Nanobody design against an RNA polymerase sigma-70 region 2 domain-containing protein

The target was an RNA polymerase sigma-70 region 2 domain-containing protein from the Parcubacteria group, possibly just one domain of it. The binder was a 125-residue nanobody, numbered sequentially rather than by an antibody scheme.

Target sequence: MLGKRFEKELEMIENALQDEQSKDEFKEYLKPLVEAIAEAYYKNKKARRVSKKKLIEAGWAHFDFALKKYKERAELMMERKNELFYFSTYFTWFIRQGIVEYLKSLDKK

Starting nanobody: DVQLVESGGGSVQAGGSLRLSCAASGKTFSIKAMGWFRQAPGKEREGVAAGATSDGPTYYADSVKGRFTVSLDNAENTVYLQMNSLKPEDTALYYCAAASEFPLMPLLPGEYNYWGQGTQVTVSS

Folding the sequences together gives this model.
């Protein structure tokens, strides 16, 4: 069960690495995740003057890197017969990294 | 080139609390994530908790969820594990670990590049 969903998701990722339309479709699939994480930061922004739109944009900053890194890493995990981890879970690290980097850039103004 | 030193282990009775600390030194700027692992006698090392060295997600083993909290102090290059409501089953050697890349599976030991020596936690009934 998990293996089949994982293989389908790998195919989506492979297509997204090679084709801009496929990448846009995969980003649309991930959009609710990025928006949810950005919303959490928006609610905790304190005195910062940030828009939720800017937080969402920041959440995408490392998407291309995360795709390539996941593909490389997931192929190794398949060879070792480990339980698979979905891209959406892995991508969460990079969404938060992008948002934190953006917020830090505002603090240095 | 990164060194990790755990502290805070000890003996407590069931229901008690302990706070573990892990101080990182060396080229700590390269570290993306840190985690806590444990190994009981005759068992394999298992992931307990993990998180980013910056503001990021945290992950917990089901067996400790709600009882343990991982936190980081970036100014001190230190990660903590607050362990509440301890059970005899939590008795183990606890290891701090660090990764130079974000882990795909945060509670999997193979994701981590650097390891501490371990600190013993013993929970008596």
């Amino acid at each position: 069960m998990l293996g089949k969903r994982f293989e389908k998701e790998l195919e989506m990722i492979e297509n997204a690495l090679q084709d801009e339309q496929s990448k846009d479709e995969f980003k649309e699939y991930l959009k609710p995740l990025v928006e949810a994480i950005a919303e959490a930061y928006y609610k905790n922004k304190k005195a910062r003057r940030v828009s939720k739109k800017k937080l969402i944009e920041a959440g995408w900053a490392h998407f291309d890197f995360a795709l390539k890194k996941y593909k490389e890493r997931a192929e190794l995990m398949m060879e070792r017969k480990n339980e698979l981890f979905y891209f959406s879970t892995y991508f969460t690290w990079f969404i938060r990294q992008g948002i934190v980097e953006y917020l830090k850039s505002l603090d240095k103004k | 080139d990164v060194q990790l030193v755990e502290s805070g282990g000890g003996s407590v009775q069931a229901g008690g609390s302990l706070r573990l600390s892990c101080a990182a030194s060396g080229k700590t700027f390269s570290i993306k994530a840190m985690g806590w692992f444990r190994q009981a006698p005759g068992k394999e090392r298992e992931g307990v908790a993990a998180g980013a060295t910056s503001d990021g997600p945290t992950y917990y083993a089901d067996s400790v969820k709600g009882r343990f909290t991982v936190s980081l102090d970036n100014a001190e290059n230190t990660v903590y594990l607050q362990m509440n409501s301890l059970k005899p089953e939590d008795t183990a050697l606890y290891y701090c670990a660090a990764a130079s890349e974000f882990p795909l599976m945060p509670l999997l030991p193979g994701e981590y590049n650097y390891w501490g020596q371990g600190t013993q936690v013993t929970v008596s009934s």

The site was mostly helical. At the start, binder residues from all three CDR loops gathered around the target's W93. CDR2 also reached target Y41, R96 and V100, while CDR3 covered a nonpolar patch including M77, F85 and Y90 and formed salt bridges with K69 and R73.

All structures and outcomes here came from a predictive model, and none was tested experimentally. In each round, a script made one or two swaps in the incumbent, the best design so far.

Round 1. Note on F102L with L108V: predicted binding went down. In CDR3, the binder's F102 had rested against target W93, F94 and Q97, while L108 only grazed M77. The variant could not be placed reliably, so its contacts were unknown. Losing a flat ring among aromatic neighbours was a plausible cost, though the two swaps were not separated. The starting design remained the incumbent.

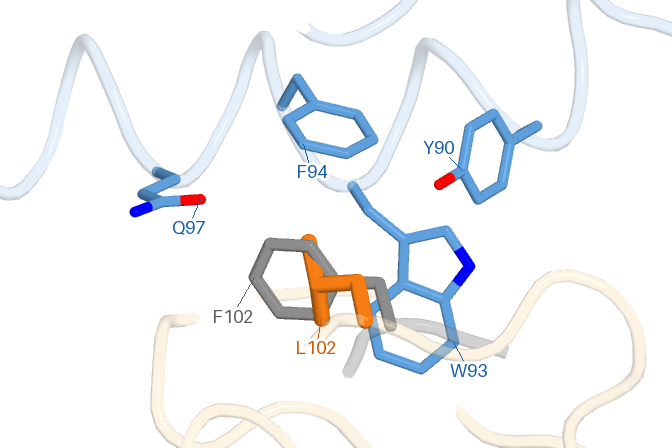
F102L near target Y90, W93, F94 and Q97, with the old side chain gray, the new one orange and target residues blue. Only one of the repeated predictions is pictured each time, with dashes for its possible hydrogen bonds; a bond that most other predictions lack is treated as absent in the text.

Round 2. Regarding the target, the A33V and G110E variant was a better predicted binder than the incumbent. In CDR1, valine kept alanine's contact with target W93 and offered the ring more nonpolar surface. In CDR3, G110 had lacked a lasting contact, whereas the glutamate formed a salt bridge with target R80. Either could have supplied the gain, and both were carried forward.

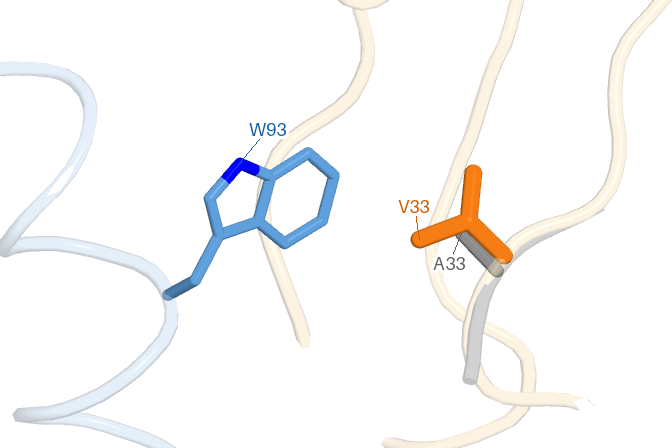
A33V beside target W93.

Round 3. Basically, G56S with L104I pushed predicted binding downward. Binder position 56, in CDR2, only brushed target R96 as either residue. L104 in CDR3 had touched target Y70, R73, A74, M77, F85 and Y90, and isoleucine lost R73 and A74. The binder's M105 picked up M78 and K81, while its D55 stopped leaning on Y41. Isoleucine branches nearer the backbone and may have fitted the patch less well, although the serine could also have contributed. Neither swap was kept.

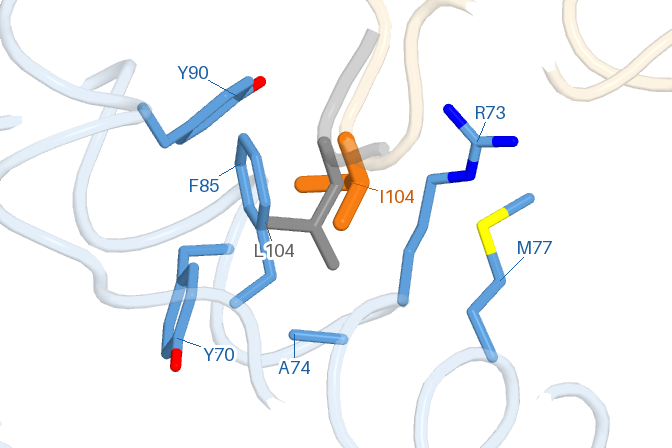
L104I among target Y70, R73, A74, M77, F85 and Y90.

Round 4. Against the target, the Y59D and F102G variant performed far worse than the incumbent in the prediction. The binder's Y59, in CDR2, had lain against target T89 and W93, and F102 against W93, F94 and Q97. No dependable pose emerged. The pair removed two rings from around W93 and introduced a charge, which probably undermined the nonpolar core of the interface. Both swaps were discarded.

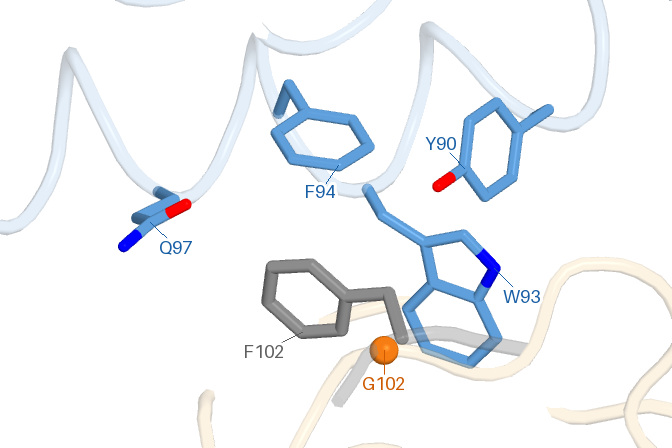
F102G, with the variant laid onto the earlier design's pose, near target Y90, W93, F94 and Q97.

Round 5. Grafting P57N onto the incumbent left its predicted grip on the target about unchanged. Proline in CDR2 had touched target T92 and W93, and asparagine lay against R96 instead. Elsewhere, the binder's L108 and E110 engaged target K81, the latter through a salt bridge, while Y59 lost T89. These changes may have offset one another, and the incumbent kept its proline.

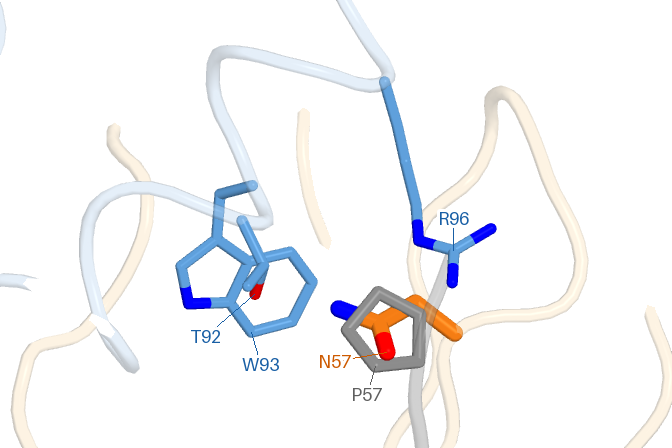
P57N near target T92, W93 and R96.

Round 6. Had Y59A and P103I been adopted, the target would have been held far more weakly, according to the model. Binder P103, in CDR3, had both nestled against target W93 and hydrogen-bonded to it through the backbone, and Y59 had touched the same residue. The variant found no convincing placement. Replacing proline may have relaxed the loop shape behind that bond, but the loss of the tyrosine ring was an equally possible cause.

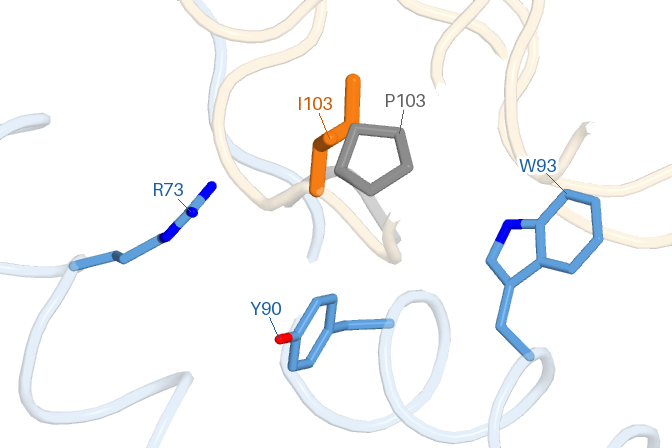
P103I near target R73, Y90 and W93.

Round 7. Note on E111I: predicted binding went down. The CDR3 glutamate had formed a salt bridge with target R73 and rested on M77, whereas isoleucine barely reached R73. New contacts from binder P57 to R96 and from E110 to K81 did not compensate, and Y59 lost T89. As a lone swap, this pointed fairly directly to the value of an acid facing R73. The glutamate stayed.

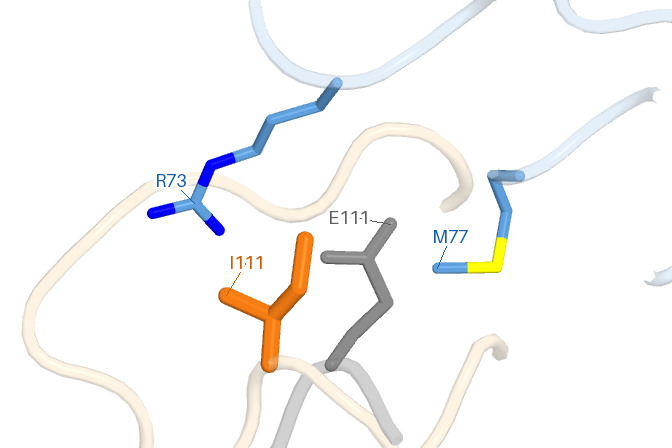
E111I beside target R73 and M77.

Round 8. Regarding the target, the P57L variant was about as good a predicted binder as the incumbent. Leucine kept target W93 and traded T92 for R96. The binder's D55 shifted its packing from Y41 to R96, Y59 lost T89, and L108 and E110 again engaged K81. With a polar and a nonpolar replacement both making little difference, position 57 looked tolerant. The incumbent was unchanged.

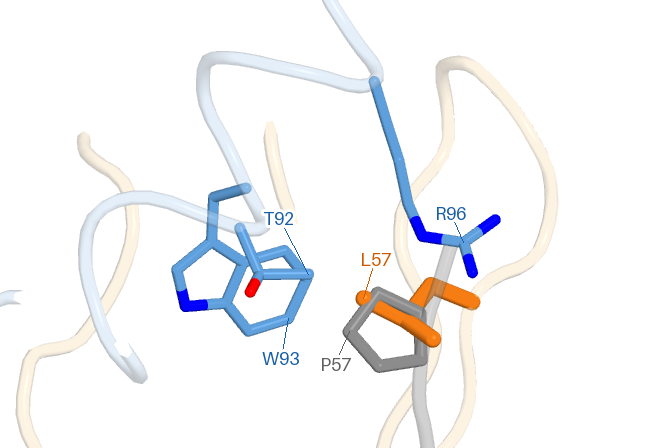
P57L near target T92, W93 and R96.

Round 9. Basically, L104G pushed predicted binding downward. Leucine had spanned the target patch from Y70, R73 and A74 across to M77, F85 and Y90, while glycine made only glancing contact with F85 and Y90. Binder Y59 also lost T89. The swap probably left the patch uncovered and the loop more flexible. Together with round 3, it suggested that both leucine's bulk and its shape mattered, and L104 was retained.

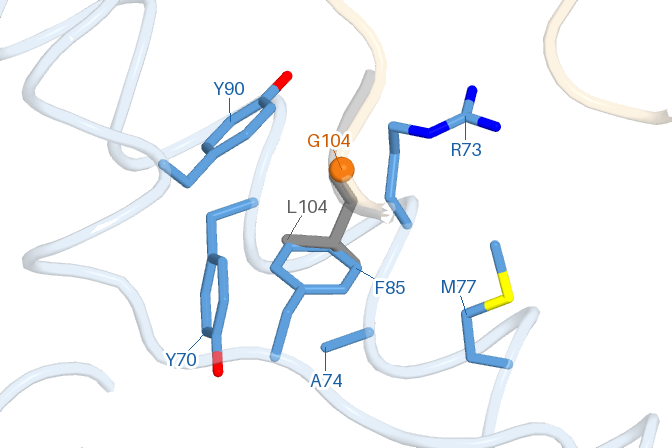
L104G among target Y70, R73, A74, M77, F85 and Y90.

Round 10. Against the target, the V33T and E111Y variant was predicted to perform far worse than the incumbent. Its pose was too uncertain to read. Threonine put a hydroxyl where the binder's valine had met target W93, and tyrosine removed the charge that had paired with R73. The second change echoed round 7, but the larger drop could not be assigned to either swap. Both were dropped.

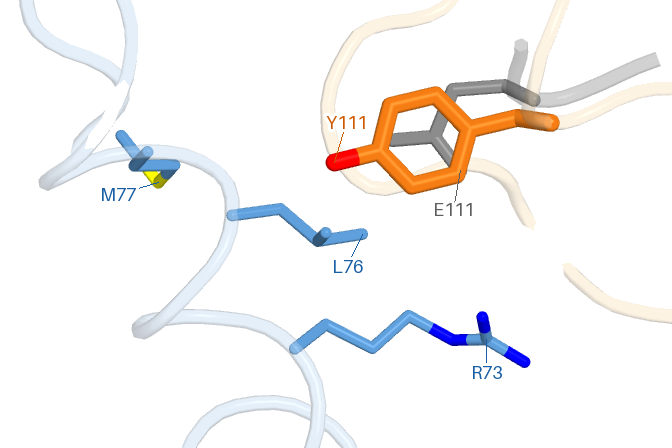
E111Y near target R73, L76 and M77.

Round 11. Grafting D55S and F102I onto the incumbent greatly loosened its predicted grip on the target. Binder D55, in CDR2, had touched and hydrogen-bonded to target Y41, and F102 had lain against W93, F94 and Q97. The model gave no trustworthy complex. As in rounds 1 and 4, position 102 had lost its ring, which made it the likelier cause, though a second swap again prevented a firm conclusion. The incumbent stood.

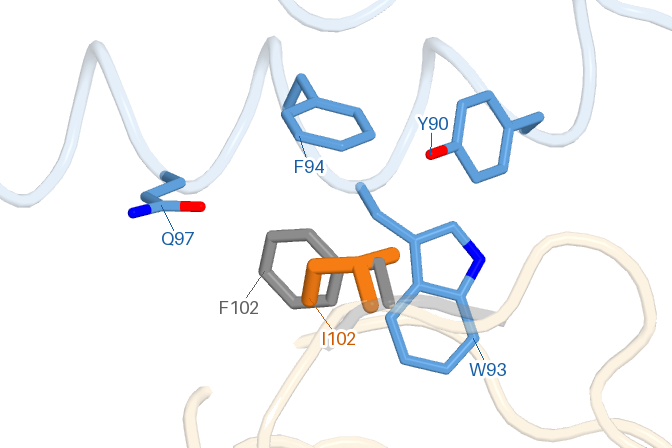
F102I near target Y90, W93, F94 and Q97.

Round 12. With A52P and M105K adopted, the target was predicted to be held more tightly. Proline in CDR2 kept alanine's contact with target W93 and may have stiffened the loop. In CDR3, methionine had touched target M77, N82, E83 and F85, of which lysine kept only F85, though it brought a positive charge near the acidic E83. Binder F102 gained a backbone hydrogen bond to R73 and L108 reached K81, while P57 lost W93 and Y59 lost T89. The contacts did not single out a cause, and both swaps joined the incumbent.

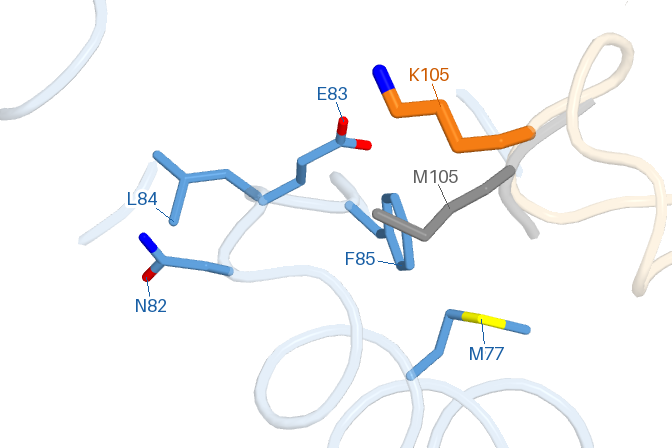
M105K near target M77, N82, E83, L84 and F85.

Round 13. Note on D55G: predicted binding went up. Aspartate had hydrogen-bonded to target Y41 and leaned on Y41 and V100, both of which glycine scarcely touched. However, binder Y59 gained a hydrogen bond to R96, E101 a salt bridge with R73, and P106 a contact with W93, while L104 lost Y70. Glycine may have let CDR2 settle more favorably, or spared the cost of partly burying a charge. The swap was carried forward.

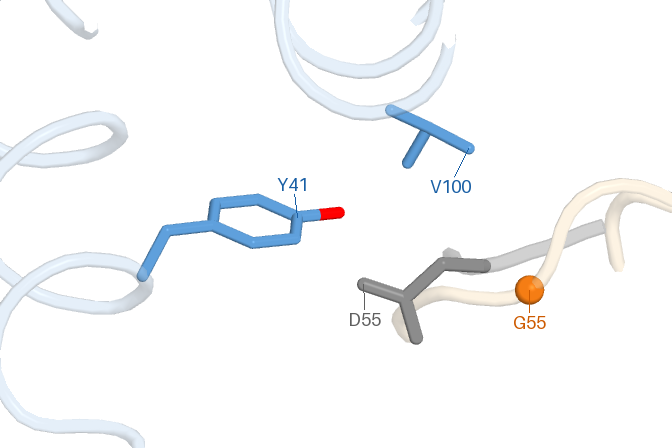
D55G beside target Y41 and V100.

Round 14. Regarding the target, the G55A and F102Y variant was a worse predicted binder than the incumbent. Alanine, like glycine, only skimmed target Y41 and V100. Tyrosine kept phenylalanine's contacts and added a hydrogen bond to Q97, and binder L104 regained Y70. However, Y59 lost its bond to R96, and L108 and E111 both came away from M77. Either added group might have nudged the binder out of register, so the extra hydrogen bond brought no net gain. Neither swap was kept.

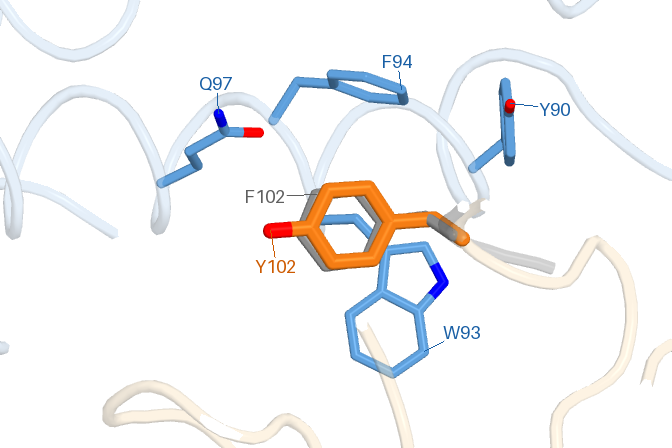
F102Y near target Y90, W93, F94 and Q97.

Round 15. Basically, F102W with E111G pushed predicted binding sharply downward. Tryptophan preserved the contacts of binder position 102 and also hydrogen-bonded to target Q97. Glycine gave up the salt bridge with R73 and the contact with M77. Nearby, binder L108 lost M77 and E110 lost K81, salt bridge included. That stretch of CDR3 seemed to have come loose, consistent with round 7, although the bulkier ring may have shared responsibility. The variant was set aside.

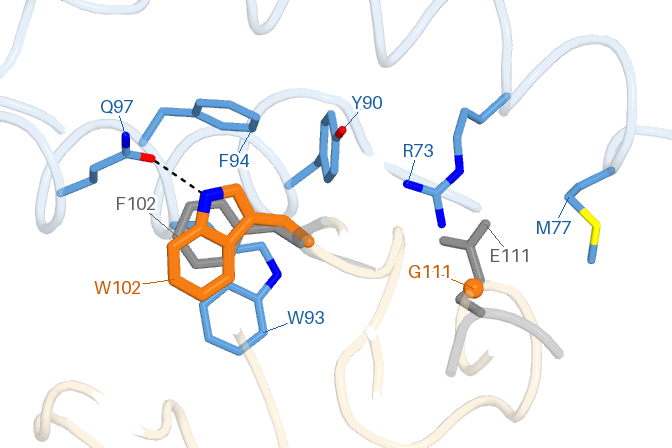
F102W and E111G near target R73, M77, Y90, W93, F94 and Q97.

Round 16. Against the target, the G55R and P106G variant performed far worse than the incumbent in the prediction, and no reliable pose was found. Arginine put a long, charged side chain where the binder's glycine had just cleared target Y41 and V100. Glycine at 106 removed a CDR3 proline that had rested on W93. Crowding, a floppier loop or both could have accounted for the drop, and the swaps were discarded.

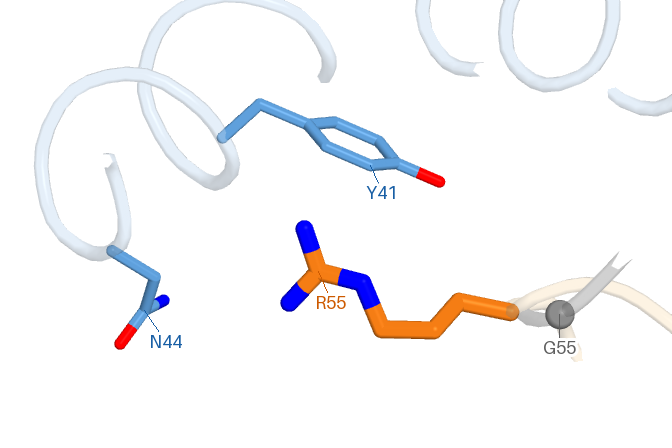
G55R near target Y41 and N44.

The best design overall was the round 13 variant, carrying A33V, A52P, D55G, M105K and G110E. It was predicted to bind far better than the start, with a confidently modelled interface.

Final nanobody: DVQLVESGGGSVQAGGSLRLSCAASGKTFSIKVMGWFRQAPGKEREGVAAGPTSGGPTYYADSVKGRFTVSLDNAENTVYLQMNSLKPEDTALYYCAAASEFPLKPLLPEEYNYWGQGTQVTVSS

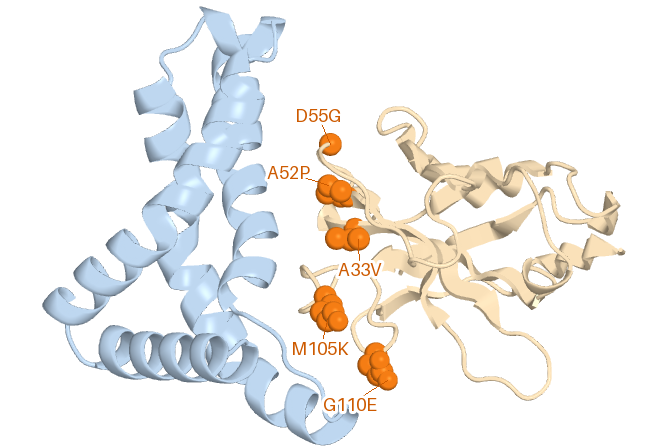
The whole final complex, with the target pale blue, the binder pale orange and side chains that differ from the start as orange spheres.

Above all, the predictions favored a nonpolar enclosure for target W93, built from binder V33, P52, Y59, F102, P103 and P106. Position 102 did best as phenylalanine, which also met F94 and Q97. Every replacement, smaller or larger, fared worse, though none was tested alone. Leucine at 104 suited the neighbouring patch of A74, M77, F85 and Y90, with L108 adding cover over M77 and F85.

Around that core, the predictions favored complementary charges. In the final model, binder E101 paired with target K69 and R73, E111 with R73, E110 with K81, and K105 with E83. Only the acid at 111 was tested in isolation. Position 55 did best as glycine, even at the price of a hydrogen bond, while 57 accepted proline, asparagine or leucine. The predictions argued against stripping rings or prolines from the core around W93, shrinking L104, neutralizing E111, or adding bulk opposite target Y41.